Engineer: The target is an IrrE N-terminal-like domain-containing protein from Oscillospiraceae: MERFKSAADALVERFHTADPFALCGFLDVELLELPLPARIRGFYASPLGVPIVYLNSGLSDPKERAAVCAHELGHALLHTGYNSFFLKQSTDFVTARYEREADLFAGFLLLDRQTLADCRANGWTVEQVSRYTALPPRVVEQCLRERGPV

The starting minibinder is: GKIDEEAIRRRNNIYFTILGELIKALEAFGKNKEVKDIKKFHDEVAKRGLKQSDMKKVKKNIDKLLPLLEEVLEAKPEEFDKFAGGASLKKN

Here is the predicted structure of the unmutated complex.
Amino acid sequence: MERFKSAADALVERFHTADPFALCGFLDVELLELPLPARIRGFYASPLGVPIVYLNSGLSDPKERAAVCAHELGHALLHTGYNSFFLKQSTDFVTARYEREADLFAGFLLLDRQTLADCRANGWTVEQVSRYTALPPRVVEQCLRERGPV
Amino acid sequence: GKIDEEAIRRRNNIYFTILGELIKALEAFGKNKEVKDIKKFHDEVAKRGLKQSDMKKVKKNIDKLLPLLEEVLEAKPEEFDKFAGGASLKKN
């Protein structure tokens, strides 16, 4: 838990942005937008050691784009050699753990102190924050618990 | 210049990688016959090295495989989720 929070916080401190698209650029993680099938929002792969975040060019909601990009960036940073699309070579246990870790990384990155303060000032529930950020409700709940009252 | 040439080569490698990922995905759904010739092309290029002259065929093959992947996803959404478990998918 604290490992993913610390990783996200360190990036923001170093690069002065929580924008996952800008962070891909700073970290030399390739970002490629393709007209993927509509049900695929994005995925991560690192063929020949080159980390690539794939984003569906059909995603129009900036919050959803950011959430998907942040999730895949989490794989690039935490899960060297992982291919989020071809999981047949990983056990179900490893796959589930890695996906939870990438979700939490994205949550801590995108639910920074300012975003949390805004959400709390508006009196938003977990569900409302989840819709606003395009992050899963359980990720939002965990991040709110870990960052505490502002 | 030389910087432009390197950027083009990197982009070409990314497209080639995408073609490989599409082939692997479709094989996982039992579409081995449908991808057979494209896989042969991909394997041959991987051995000899990707050239700029290959890129028209690489992109054409991507365009052929994307609709097939969409077809598979629509026909077997739960089975696709099981095989592609880490991909960021739209919720039903």

Analyst: Every structure and binding effect here is a computer prediction, not a measurement.

Engineer: The first round is P77D, in the binder's fourth helix. How does it fare?

Analyst: It scores below the starting design, which remains the parent sequence. Proline only grazes target R39. Aspartate could in principle pair with that arginine, but the variant has no reliable placement on the target, so the contacts leave the loss unexplained.

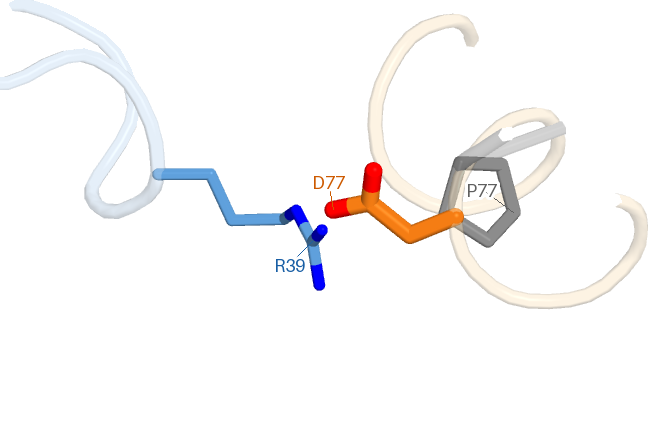
P77D overlaid on the earlier pose near target R39, with the old side chain gray, the new one orange and target residues blue. Here and below, any dashes link polar atoms that lie close in one sampled model; only those that persist from model to model count as bonds in the text.

Engineer: What about L69M, in the third helix?

Analyst: The predicted effect is negative. Leucine rests against target P37 and F85, while the methionine variant's position is uncertain. Both residues are hydrophobic, so leucine's branched shape may matter against those rings.

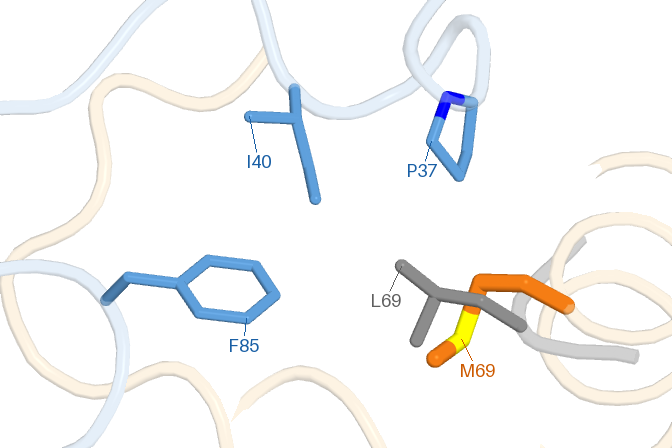
L69M with target P37, I40 and F85.

Engineer: And L89D, in the binder's C-terminal loop?

Analyst: A predicted loss. Leucine packs against target I40 and has a backbone hydrogen bond to R41. No convincing complex emerges with aspartate, whose short, charged side chain is probably a poor partner for isoleucine.

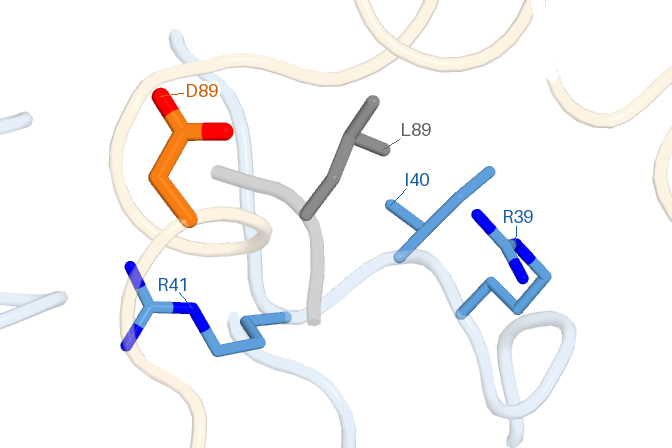
L89D laid onto the earlier pose, beside target R39, I40 and R41.

Engineer: What does G85N do in that loop?

Analyst: It scores about level with the parent sequence and is not kept. Glycine brushes target S84, L87 and E99, whereas asparagine lies against T95. There seems to be room for a polar side chain, though it brings no clear benefit.

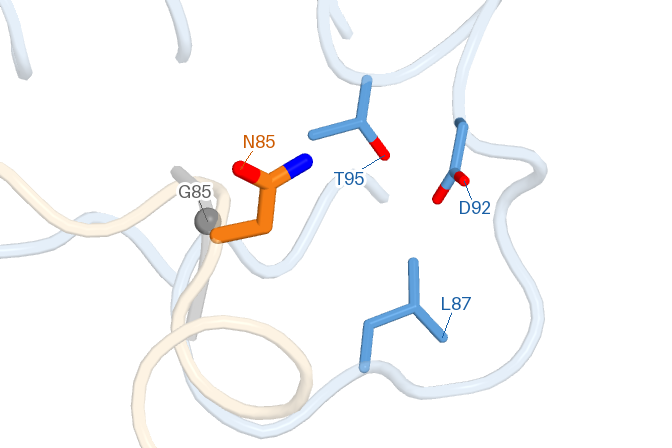
G85N with target L87, D92 and T95.

Engineer: How does E70M compare, back in the third helix?

Analyst: The modelled interface deteriorates. Glutamate sits against target P37, and although methionine might seem to suit a proline ring, the variant cannot be placed with confidence. The original contact offers no clear reason.

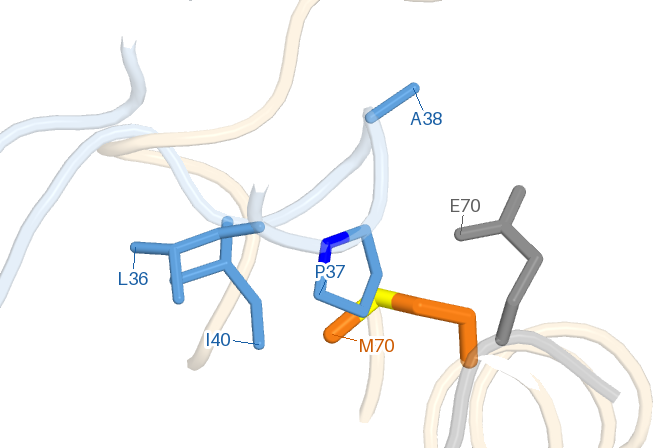
E70M superimposed on the earlier pose, with target L36, P37, A38 and I40.

Engineer: What happens with the loop edit A87H?

Analyst: It scores below the parent sequence. Alanine's backbone hydrogen-bonds to the backbone of target S84. A histidine ring may be too bulky for such a close approach, though the variant's geometry is too uncertain to confirm that.

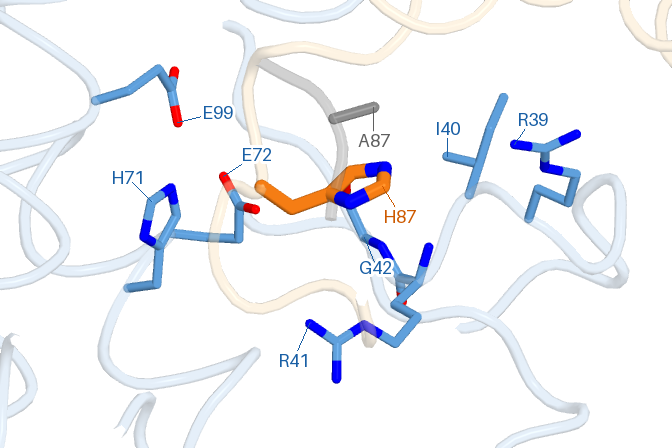
A87H with target R39, I40, R41, G42, H71, E72 and E99.

Engineer: And S88L, next door?

Analyst: This round gives a predicted loss. Serine nestles against target G42, pairs its backbone with those of R41 and G42, and hydrogen-bonds to E72. The leucine variant has no dependable pose. Losing the hydroxyl and crowding a tight polar spot could both contribute.

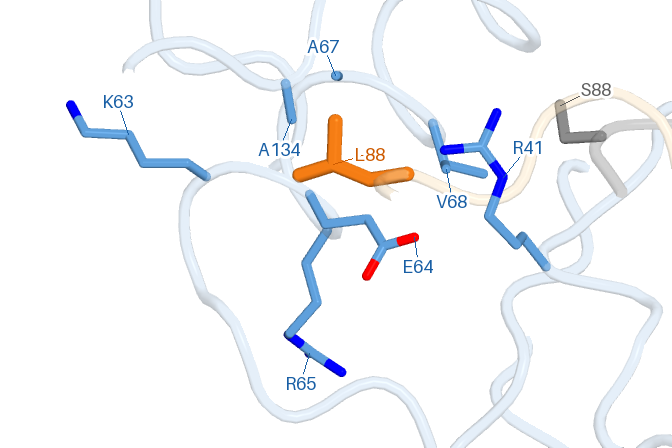
S88L laid onto the earlier pose, with target residues including R41, E64, A67 and V68.

Engineer: What is the result for G86T, also in the loop?

Analyst: Its predicted effect is negative. Glycine makes a main-chain hydrogen bond with target S84, and with threonine the binding arrangement is unresolved. A side chain that branches so near the backbone may hinder the shape the loop takes here.

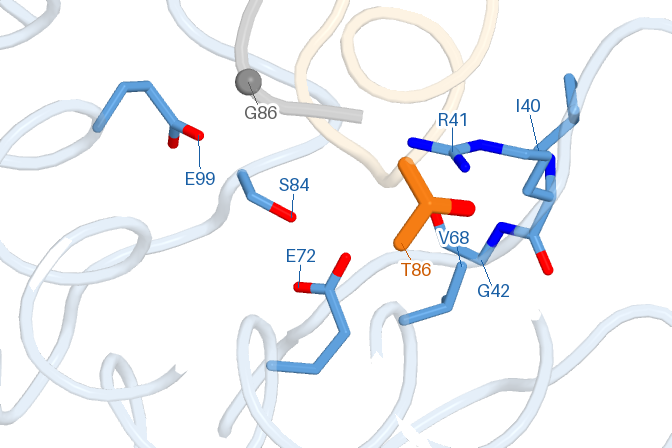
G86T overlaid on the earlier pose, with target residues including G42, E72, S84 and E99.

Engineer: How about G86K at the same position?

Analyst: That also scores below the parent sequence. No trustworthy pose shows what becomes of glycine's bond to target S84. Lysine is unbranched but long, so size may be the problem it shares with threonine.

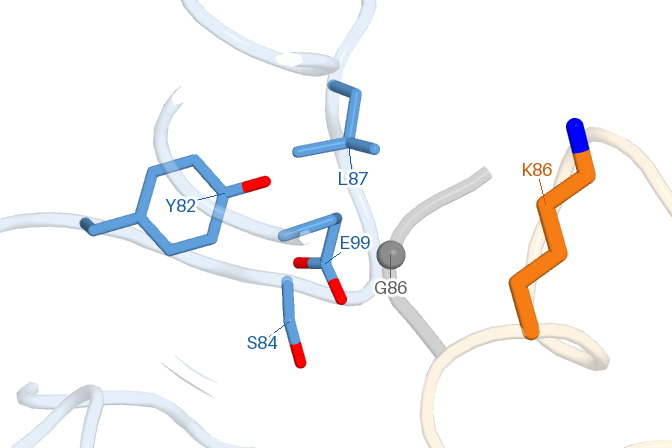
G86K on the earlier pose, near target Y82, S84, L87 and E99.

Engineer: Turning to the binder's first helix, what does R10Y do?

Analyst: The modelled interface deteriorates. Arginine lies against target E30 and forms a salt bridge with it. Neutral tyrosine cannot replace that charge pairing, which plausibly explains why the variant finds no well-defined position.

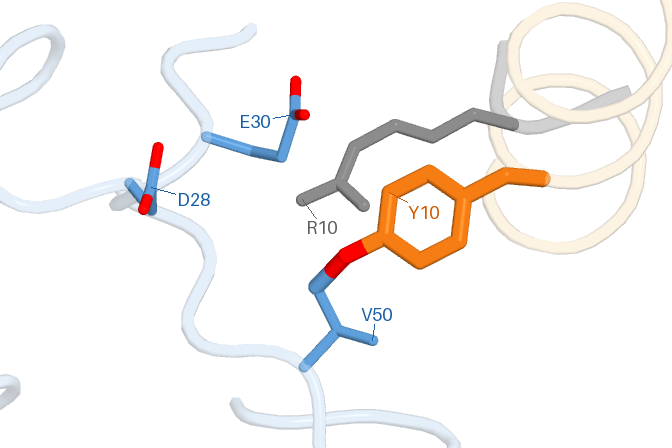
R10Y with target D28, E30 and V50.

Engineer: And A87G, back in the loop?

Analyst: The predicted effect is roughly neutral, so the starting design is still the parent sequence. Alanine's backbone bond to target S84 gives way to a faint contact with E99, and the binder shifts. Binder I14 gains packing and a backbone hydrogen bond with target Y54, while binder A84 leaves target F85 and binder S88 loses its hold on target G42. These changes may offset each other.

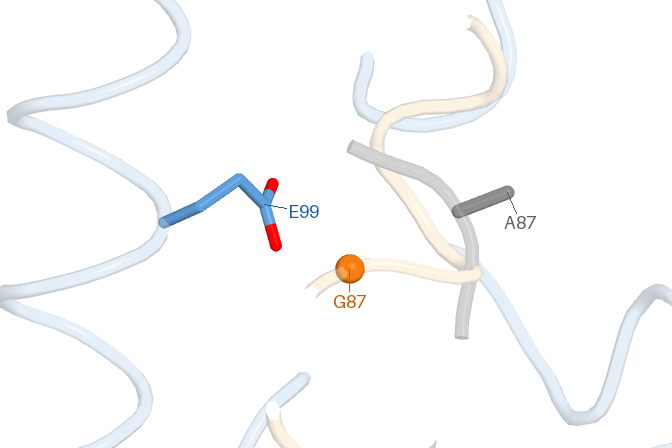
A87G near target E99, with the old binder laid onto the new pose.

Engineer: How does E21I fare in the first helix?

Analyst: The modelled interface improves, and this variant becomes the parent sequence. Glutamate packs only against target F86, while isoleucine reaches F43 and F85 as well. A branched hydrocarbon probably suits this aromatic cluster better than a carboxylate, which is costly to shield from water. Binder I14 also picks up packing and a backbone hydrogen bond with target Y54.

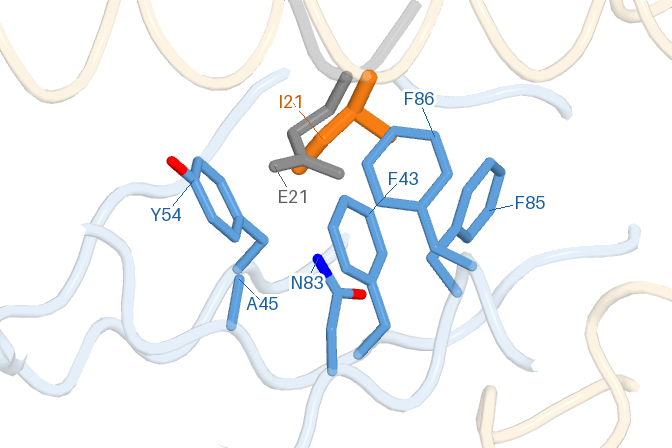
E21I with target F43, A45, Y54, N83, F85 and F86.

Engineer: With I21 in place, what does the loop edit G86N do?

Analyst: It brings a predicted loss. Asparagine trades glycine's bond to target S84 for packing and a backbone hydrogen bond with E99. Main-chain bonds from binder A87 to target S84 and from binder K90 to target R39 disappear too, suggesting that the larger residue disturbs the loop's alignment.

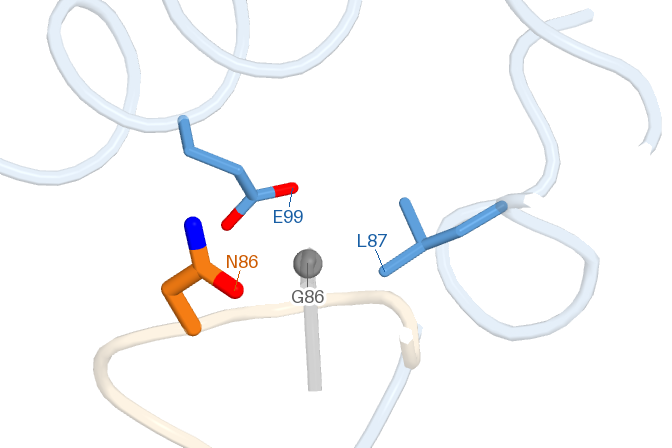
G86N with target L87 and E99, the old binder superimposed on the new pose.

Engineer: What about L73I, in the third helix?

Analyst: It scores far above the parent sequence and is carried forward with E21I. Leucine and isoleucine both pack against target P37, R39 and I40, so the contacts do not explain so large a gain. Moving the branch nearer the backbone may give a snugger fit, but that is conjecture.

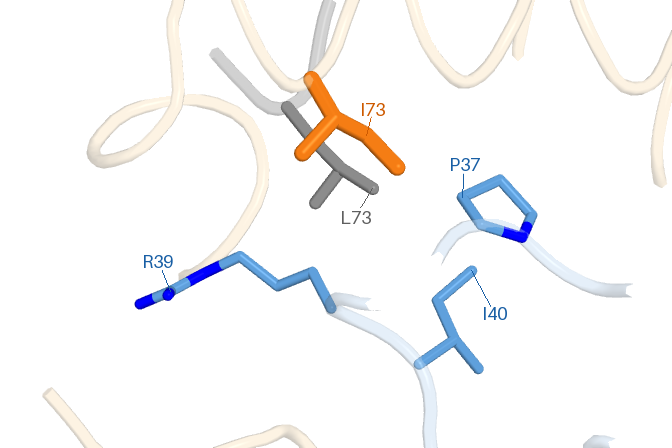
L73I beside target P37, R39 and I40.

Engineer: How does L89A, in the loop, turn out?

Analyst: The predicted effect is negative. Leucine's packing with target I40 and its backbone bond to R41 are lost, and alanine merely skims R39 and R41. Binder L66 also loses contact with target P35. Together with L89D, this suggests that the loop needs a sizeable hydrophobic anchor here.

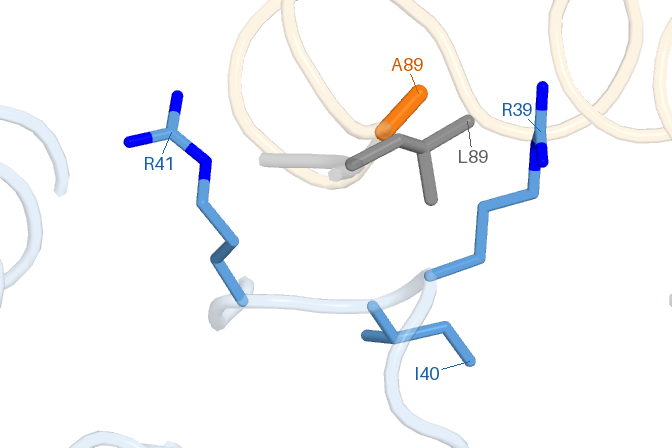
L89A with target R39, I40 and R41.

Engineer: And L66A, in the third helix?

Analyst: The modelled interface deteriorates sharply. Leucine covers target P35 and L36, while alanine makes no consistent contact. Binder A25 also comes away from target F85. A methyl group seems too short to reach this nonpolar stretch of target loop, which may help seat the whole binder.

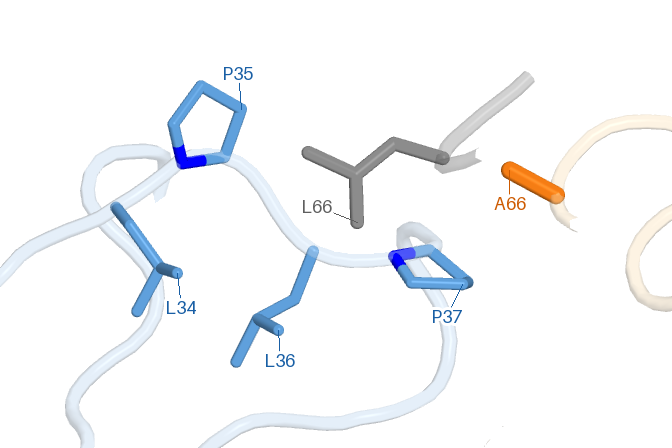
L66A with target L34, P35, L36 and P37.

Engineer: What does I14A do in the first helix?

Analyst: It gives a predicted gain and joins the parent sequence. Isoleucine packs against target E30, L32, I52 and Y54. Alanine keeps the packing with L32 and I52, along with the backbone hydrogen bond to Y54. Meanwhile, binder R11 gains a salt bridge with target E30, and binder I18 a backbone hydrogen bond to target Y54. The smaller residue may let the helix settle better against the target's strands.

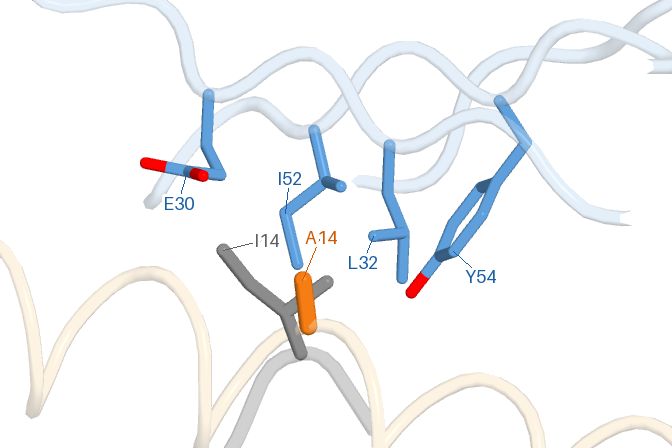
I14A with target E30, L32, I52 and Y54.

Engineer: How does the loop edit G86S compare?

Analyst: The modelled interface scores about the same, and glycine stays. Serine hydrogen-bonds to target E99 in place of glycine's backbone bond to S84. Binder L89 gains packing with target F43, and a backbone bond to target R41 passes from binder L89 to K90. Binder A84 and S88 lose their packing with target F85 and G42, respectively. Serine may be small enough to fit where threonine, lysine and asparagine fare poorly, although those edits sit on earlier parent sequences.

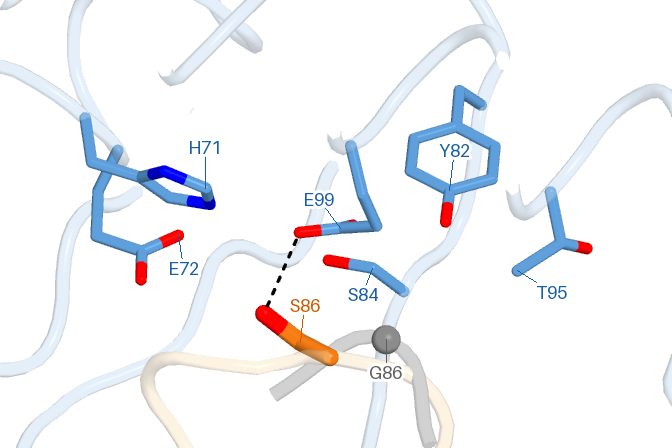
G86S with target H71, E72, Y82, S84, T95 and E99.

Engineer: Which design ranks highest overall?

Analyst: The one combining I14A, E21I and L73I, which scores far above the start and has a confidently predicted interface: GKIDEEAIRRRNNAYFTILGILIKALEAFGKNKEVKDIKKFHDEVAKRGLKQSDMKKVKKNIDKLLPLLEEVIEAKPEEFDKFAGGASLKKN

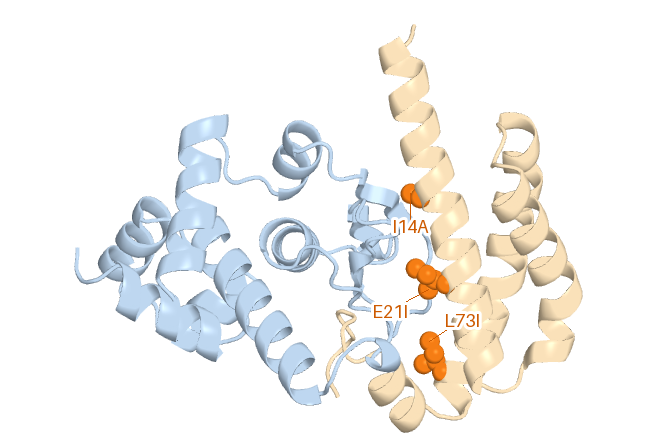
The whole final complex, with the target pale blue, the binder pale orange and side chains that differ from the start as orange spheres.

Engineer: So what does this target want from a binder?

Analyst: The predictions favor fitted hydrophobic packing from the helices, plus a loop that pairs with the target's backbone. In the first helix, that means a hydrophobic I21 against target F43, F85 and F86, and a small A14 against target L32 and I52. Binder I18 lies on target L34, F43 and Y54, while the positive charges of binder R10 and R11 meet target E30.

In the third helix, they favor branched aliphatic residues along the target loop from P35 to I40: leucine at binder positions 66 and 69, and isoleucine at 73. Glutamate is preferred to methionine at 70. In the fourth helix, binder F80 and F83 add aromatic packing around target F85, though no edit tests them.

The binder's C-terminal loop does best with small residues: glycine or serine at 86, alanine or glycine at 87, and serine at 88 to hydrogen-bond with target E72. A leucine then anchors position 89 on target I40. The changes to avoid, by these predictions, are adding bulk at 86 to 88, shortening L66 or L89, replacing R10 with tyrosine, and placing methionine at 69 or 70 or aspartate at 77 or 89.